# Shaping an antibody interface against a DUF6876 protein

The target is a DUF6876 domain-containing protein from the Bacteroidota/Chlorobiota group. Its site combines a helical face with neighbouring strands and loops, and the binder is an antibody Fv.

Target sequence: MNSAKEIKDNLNLFTGTEHYYQHPFGIMYTDGIKFLADSCACYWLIDAVASWQYDEKVKQEEFQVYKLKVNEDKSAILNIEDGNYNIIQTQEIDFTDFPLEEIQLWFTNNVLYLPSEH

Starting Fv: VH: EVQLVQSGAEVKKPGASVKVSCKASGYTFTHHLIHWVRQAPGQGLEWIGYIAPFNGLTTYARKFQGRVTMTADTSTSTVYMELSSLRSEDTAVYYCARYSYEASYPFAYWGQGTLVTVSS VL: DVQVTQSPSSLSASVGDRVTITCRSSQSLTFGGVIASVSWYLHKPGKAPQLLIYEATTLQSGVPDRFSGSGSGTDFTLTISSLQPEDFATYYCQQTFSLPLTFGQGTKVEIK

In silico complex, binder last:
Amino acid sequence: MNSAKEIKDNLNLFTGTEHYYQHPFGIMYTDGIKFLADSCACYWLIDAVASWQYDEKVKQEEFQVYKLKVNEDKSAILNIEDGNYNIIQTQEIDFTDFPLEEIQLWFTNNVLYLPSEH
Amino acid sequence: EVQLVQSGAEVKKPGASVKVSCKASGYTFTHHLIHWVRQAPGQGLEWIGYIAPFNGLTTYARKFQGRVTMTADTSTSTVYMELSSLRSEDTAVYYCARYSYEASYPFAYWGQGTLVTVSS
Amino acid sequence: DVQVTQSPSSLSASVGDRVTITCRSSQSLTFGGVIASVSWYLHKPGKAPQLLIYEATTLQSGVPDRFSGSGSGTDFTLTISSLQPEDFATYYCQQTFSLPLTFGQGTKVEIK
């Protein structure tokens, strides 16, 4: 298991993707997202993004920003924004062992990816 | 250790409903989808649908739309699958299942199964 | 919907035999270069299914290396290189490319 610093440093190395991974809800994700999921044990976050595509407000947005913030008490909030910083949905998380204080993911054209991979 | 423990076997008459529970432990319940799969005698595995405990969203296979309802109780880490208007062809073993941490959505964790028998 | 079809429906083999089971999907599962979302399960009566292979070729942790998966496009194969007595079971392929998730009809492997 890598430290949070090592994980964050390695995330910045993903500037594009060699492979796409298919999620059964009709979205794909990149090598960077695969690395995040493996390193942080957070395939649940991919599931969350995928399931939110069935929400009427979220699916209308061509560009979506997912901001996860973990609080000191291990609770967390996942905010879903449009490309204009407006929060369109929020997922409250009572408890998570996600190892980073925060992470931001982007979603466009049915692909979930890291900002550095844009 | 991830465990999914289901409620016991049920015997029902045609036209009744059945509600099967699946209690999860060993992981953060609200992080993961729970899927339901069944196997009728002499038949293969058949996907019924899923529930996302974290936002309450569900999707059901077309065959079950209108007859199945899945719910989650985050306070008890339990999901429920209710199937209504039962027919004899609904006789099957019903499984809840969750995917692996390490993979692209194969079902690595399964409940023990619940036999539902529908007979006159 | 994506359908998957297995072949054969059943087979008999002796301990030590090489066994091959095929799974054919109704559409390509590697379109656009995606990793194929195909899984293989072993299922014995009275037990829950056991995951063997995922992403078409990746062996699940704890599964013996006599099991292997291969294939691309619409054609996928599970191979058991040297059949053991505990391998008597029904095997299922599953696509997780799109909802509804679908399983093949199963292949019953009987030890002769």

All structures, and every verdict on whether binding rises, falls or holds, come from computation rather than measurement. Numbering is sequential along each chain. Binder residues carry VH or VL, and all others belong to the target. Each candidate is built on and compared with the parent sequence, the best design so far.

## CDR-H3 beside the target's Y43

What does E to M at VH position 102 do? Computed binding stays about level, and the swap is not kept. Both side chains only graze K34, D38 and Y43, which suggests that charge matters little here.

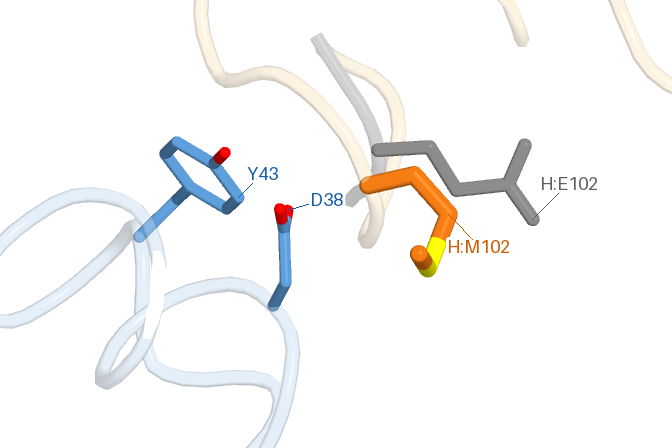
E to M at VH 102 near D38 and Y43, with the old side chain gray, the new one orange and target residues blue. Each close-up shows one of several predicted models, with close polar atoms joined by dashes; the discussion ignores those that don't recur across predictions.

How does S to P at VH position 104 fare? This candidate is expected to be a stronger binder and becomes the parent sequence. Serine's hydrogen bond to Y29 gives way to proline packing against Y43. Elsewhere, VH L57 gains Y54 and D55, while VL I35 loses H19 and Y20. Proline's nonpolar ring may suit the tyrosine and stiffen the loop.

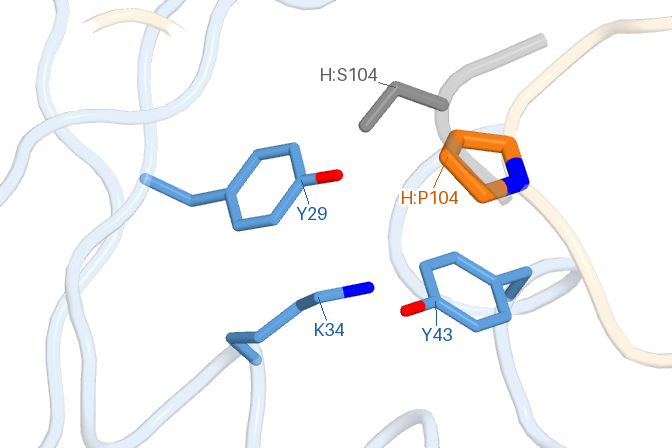
S to P at VH 104, with the target's Y29, K34 and Y43.

## The light-chain loops around the target's Q22

What follows from S to N at VL position 37? Computed binding is essentially unchanged, so serine stays. This CDR-L1 serine hardly reaches Q22, whereas asparagine hydrogen-bonds to its backbone. The new bond may merely replace one to water.

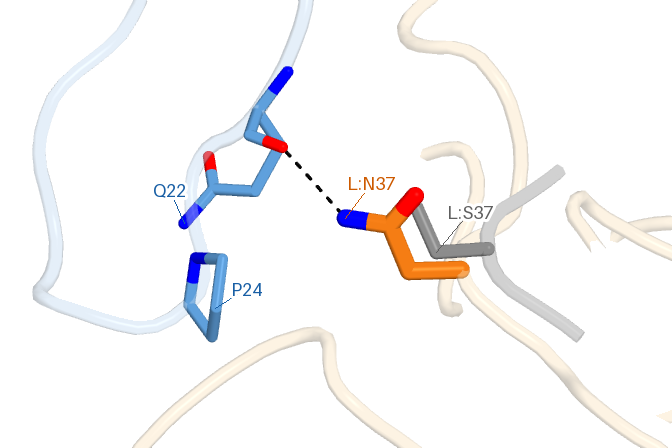
S to N at VL 37, with the target's Q22 and P24.

And F to L at VL position 97? Computed binding goes down sharply, and the parent sequence stands. In CDR-L3, phenylalanine rests against Q22 and makes a backbone hydrogen bond to it. The leucine complex cannot be modelled reliably, so contacts do not explain the drop.

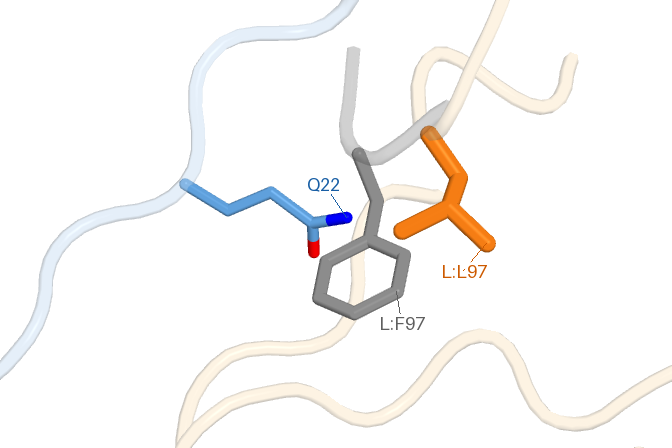
F to L at VL 97, beside the target's Q22.

What happens with Y to E at VH position 50, P to E at VH position 104 and F to R at VL position 97? The result is expected to be a far weaker binder and is set aside. The original residues lie against F25, Y43 and Q22 respectively, but the candidate's placement is uncertain. Replacing three rings with charges may spoil packing, though no single swap can be blamed.

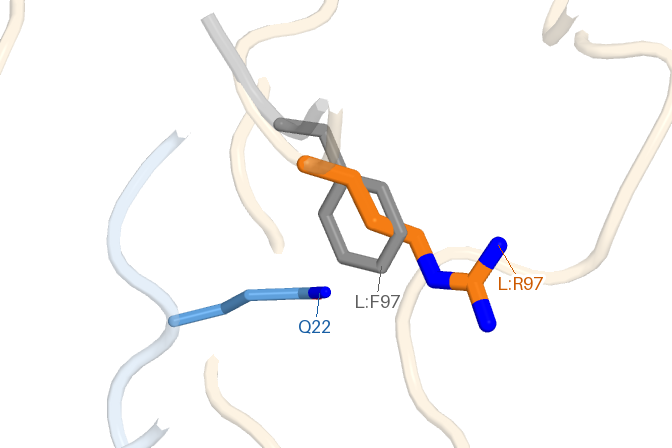
F to R at VL 97, beside the target's Q22.

## CDR-H1 and CDR-H2 on the helical face

How does A to L at VH position 52 compare? Computed binding goes down steeply, so alanine remains. Alanine only brushes S51, while leucine presses against D47 and A48. Its CDR-H2 neighbours rearrange: VH F54 trades S51 for I93, VH L57 trades D55 for S51, and VH N55 loses W52. The added bulk probably disturbs the loop's fit.

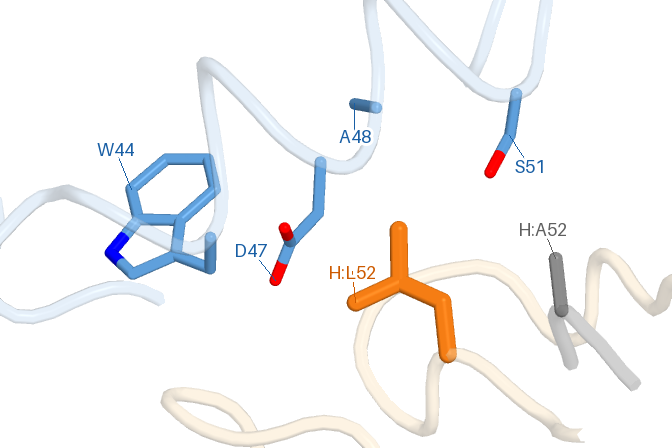
A to L at VH 52, with the target's W44, D47, A48 and S51.

What about L to R at VH position 33? The candidate is expected to be a weaker binder and is dropped. Arginine keeps leucine's contacts with F25 and D47 and adds a salt bridge to D47. Despite some gains elsewhere, VH F54 loses S51, and VH N55 loses S51 and W52. Accommodating a long, charged side chain may cost more than the bridge returns.

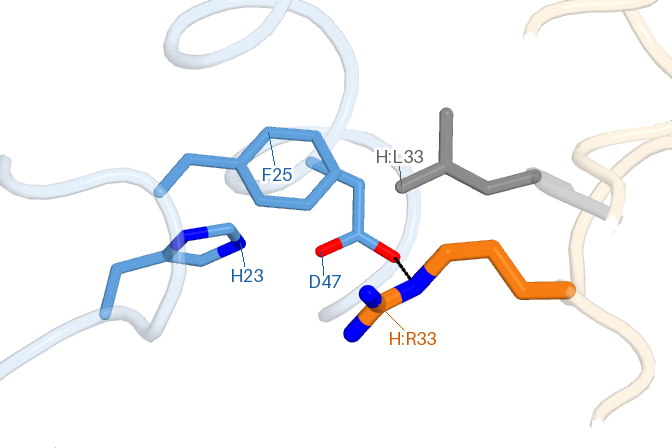
L to R at VH 33, with the target's H23, F25 and D47.

Where does L to I at VH position 33 lead? Computed binding goes up, and isoleucine is carried forward. Both residues sit against F25 and D47, so the contacts leave the gain unexplained. Branching nearer the backbone may simply fit better.

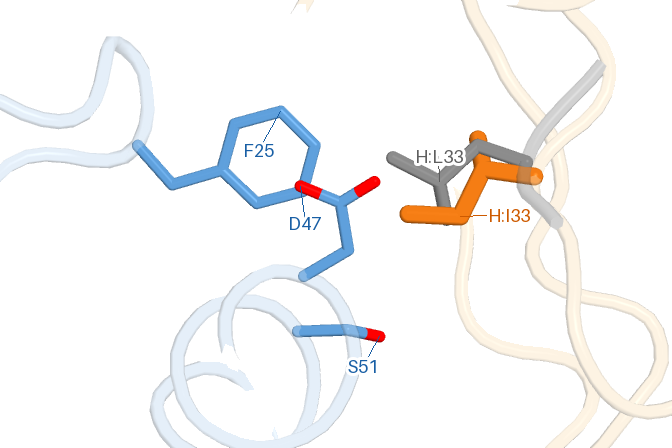
L to I at VH 33, with the target's F25, D47 and S51.

What comes of F to S at VH position 54? A much weaker binder is expected, and phenylalanine stays. Its ring spans A48, S51 and Q91, whereas serine holds no lasting contact. Hydrogen bonds from VH N55 to S51, and from VH T28 and VH H31 to the F95 backbone, also disappear. Serine seems too small to bridge helix and strand.

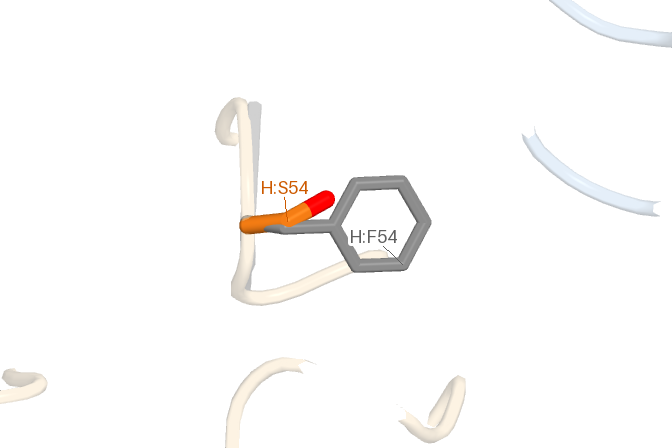
F to S at VH 54, with the old binder laid onto the new pose and no target residue near enough to draw.

How does H to Q at VH position 31 turn out? Computed binding goes up, giving a new parent sequence. Histidine touches W44, I93 and T96 and hydrogen-bonds to the F95 backbone. Glutamine keeps W44 and bonds to T96 instead. VH T30 gains a backbone hydrogen bond to Q91, VH F54 reaches W52, and VL I35 meets K34. The flexible amide may let the interface settle more closely.

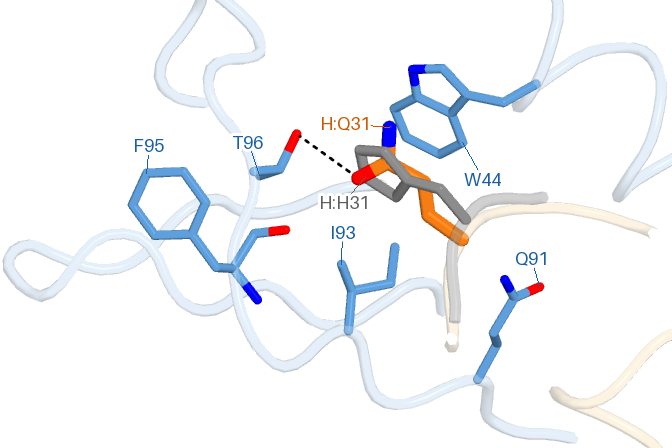
H to Q at VH 31, with the target's W44, Q91, I93, F95 and T96.

## Across the VH and VL loops

What does S to N at VL position 37 do in this parent sequence? Computed binding again holds roughly steady, and serine is retained. Serine has no persistent contact here, and asparagine only skims Q22. New packing of VH Y105 with Y43 and VL F31 with Y20 brings no evident benefit.

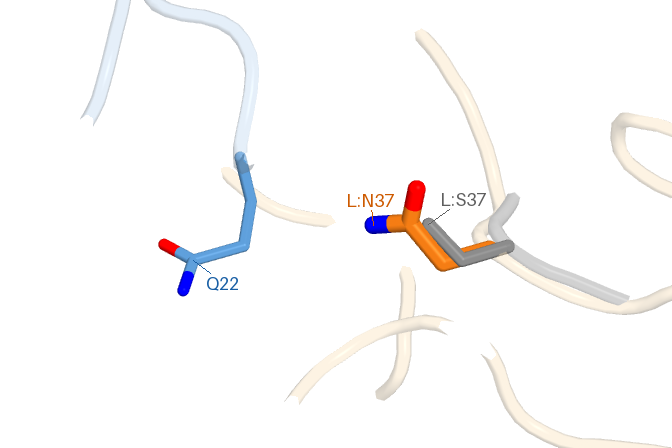
S to N at VL 37, beside the target's Q22.

What if F to H at VH position 54, P to G at VH position 104 and T to D at VL position 96 come together? Computed binding goes down a long way, and none is kept. Histidine retains W52 and Q91 and hydrogen-bonds to S51, but loses A48. Glycine scarcely meets Y43, where proline packs. Aspartate, like threonine, only grazes P24, and also brushes Q22. Lost nonpolar packing and a looser CDR-H3 are plausible causes, but the effects cannot be separated.

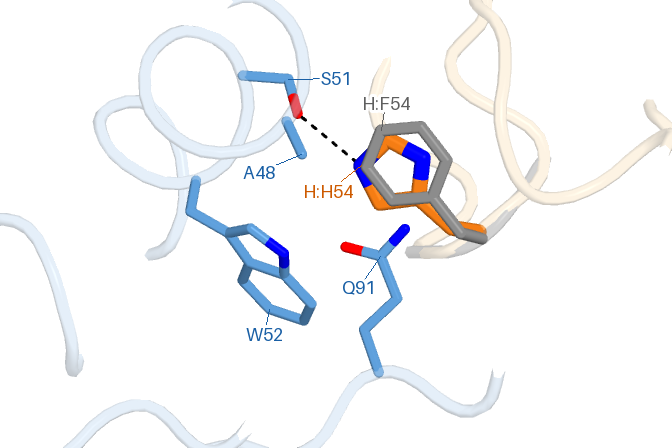
F to H at VH 54, with the target's A48, S51, W52 and Q91.

How do Y to A at VH position 101, Y to T at VH position 105 and F to G at VL position 97 combine? This candidate is expected to be a stronger binder, and all three swaps are kept. VH Y101 only skirts A41, C42 and Y43, whereas alanine forms backbone-to-backbone hydrogen bonds with C42 and Y43. VH T105 keeps P24 but gives up H23 and a hydrogen bond to Y29. VL G97 loses the packing and hydrogen bond with Q22. Smaller side chains may let the CDR-H3 backbone approach the target, although no swap earns the credit alone.

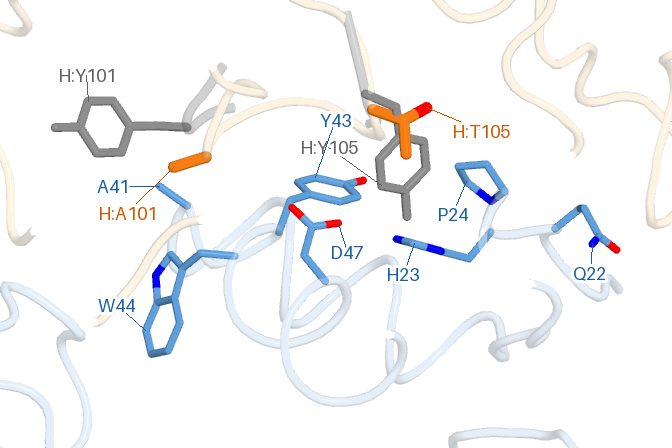
Y to T at VH 105 and Y to A at VH 101, with target residues including H23, P24, A41 and Y43.

What results from N to D at VH position 55, G to H at VL position 32 and G to Y at VL position 97? Computed binding goes down, leaving the parent sequence in place. Aspartate preserves asparagine's hydrogen bond to S51 and contact with W52. Neither residue at VL 32 engages the target steadily, and tyrosine restores the packing and backbone hydrogen bond with Q22. These contacts do not account for the decline.

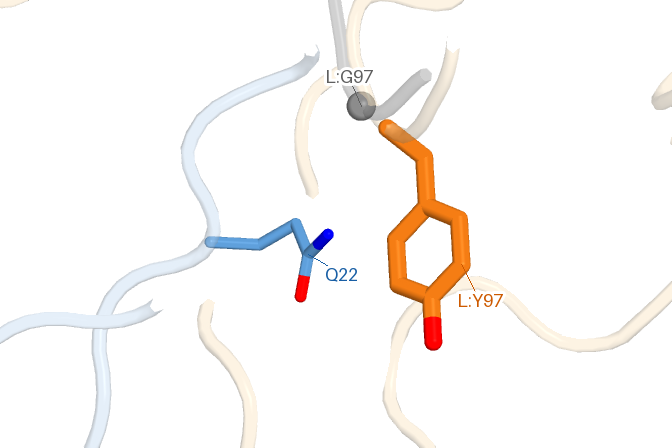
G to Y at VL 97, beside the target's Q22.

## The whole interface

The best design carries Q31, I33, A101, P104 and T105 in VH, and G97 in VL. It is expected to be a far stronger binder than the starting Fv, and its interface is modelled with confidence.

Final Fv: VH: EVQLVQSGAEVKKPGASVKVSCKASGYTFTQHIIHWVRQAPGQGLEWIGYIAPFNGLTTYARKFQGRVTMTADTSTSTVYMELSSLRSEDTAVYYCARYSAEAPTPFAYWGQGTLVTVSS VL: DVQVTQSPSSLSASVGDRVTITCRSSQSLTFGGVIASVSWYLHKPGKAPQLLIYEATTLQSGVPDRFSGSGSGTDFTLTISSLQPEDFATYYCQQTGSLPLTFGQGTKVEIK

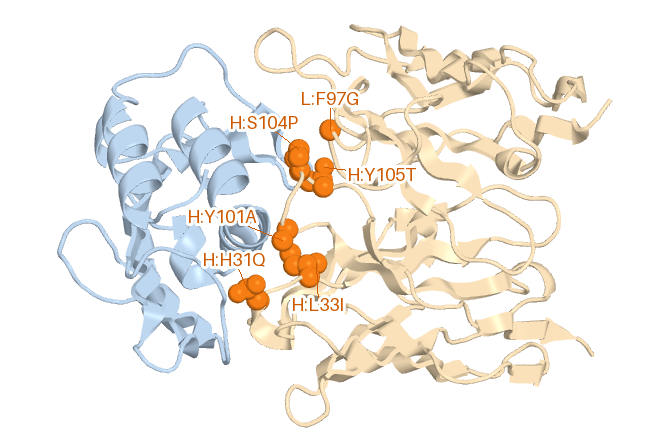
The final complex, with the target pale blue, the binder pale orange and side chains that differ from the start as orange spheres.

Against this target, the predictions favor well-fitted nonpolar packing: isoleucine at VH 33 against F25 and D47, phenylalanine at VH 54 across the helical face, proline at VH 104 against Y43, and a small residue at VH 52. VH Y50, VL L99 and VL L101 cover the loop at P24 and F25.

Polar contacts surround this packing. VH T28 and VH T30 bond to the stretch from Q91 to F95, VH Q31 to T96, VH N55 to S51, and the VH A101 backbone to C42 and Y43, while VL E55 pairs with K34. Small residues at VH 101, VH 105 and VL 97 are favored as a set.

The predictions argue against bulk at VH 52, arginine at VH 33, a small polar residue at VH 54 and a lone swap to leucine at VL 97. An added hydrogen bond or salt bridge does not by itself ensure that computed binding goes up.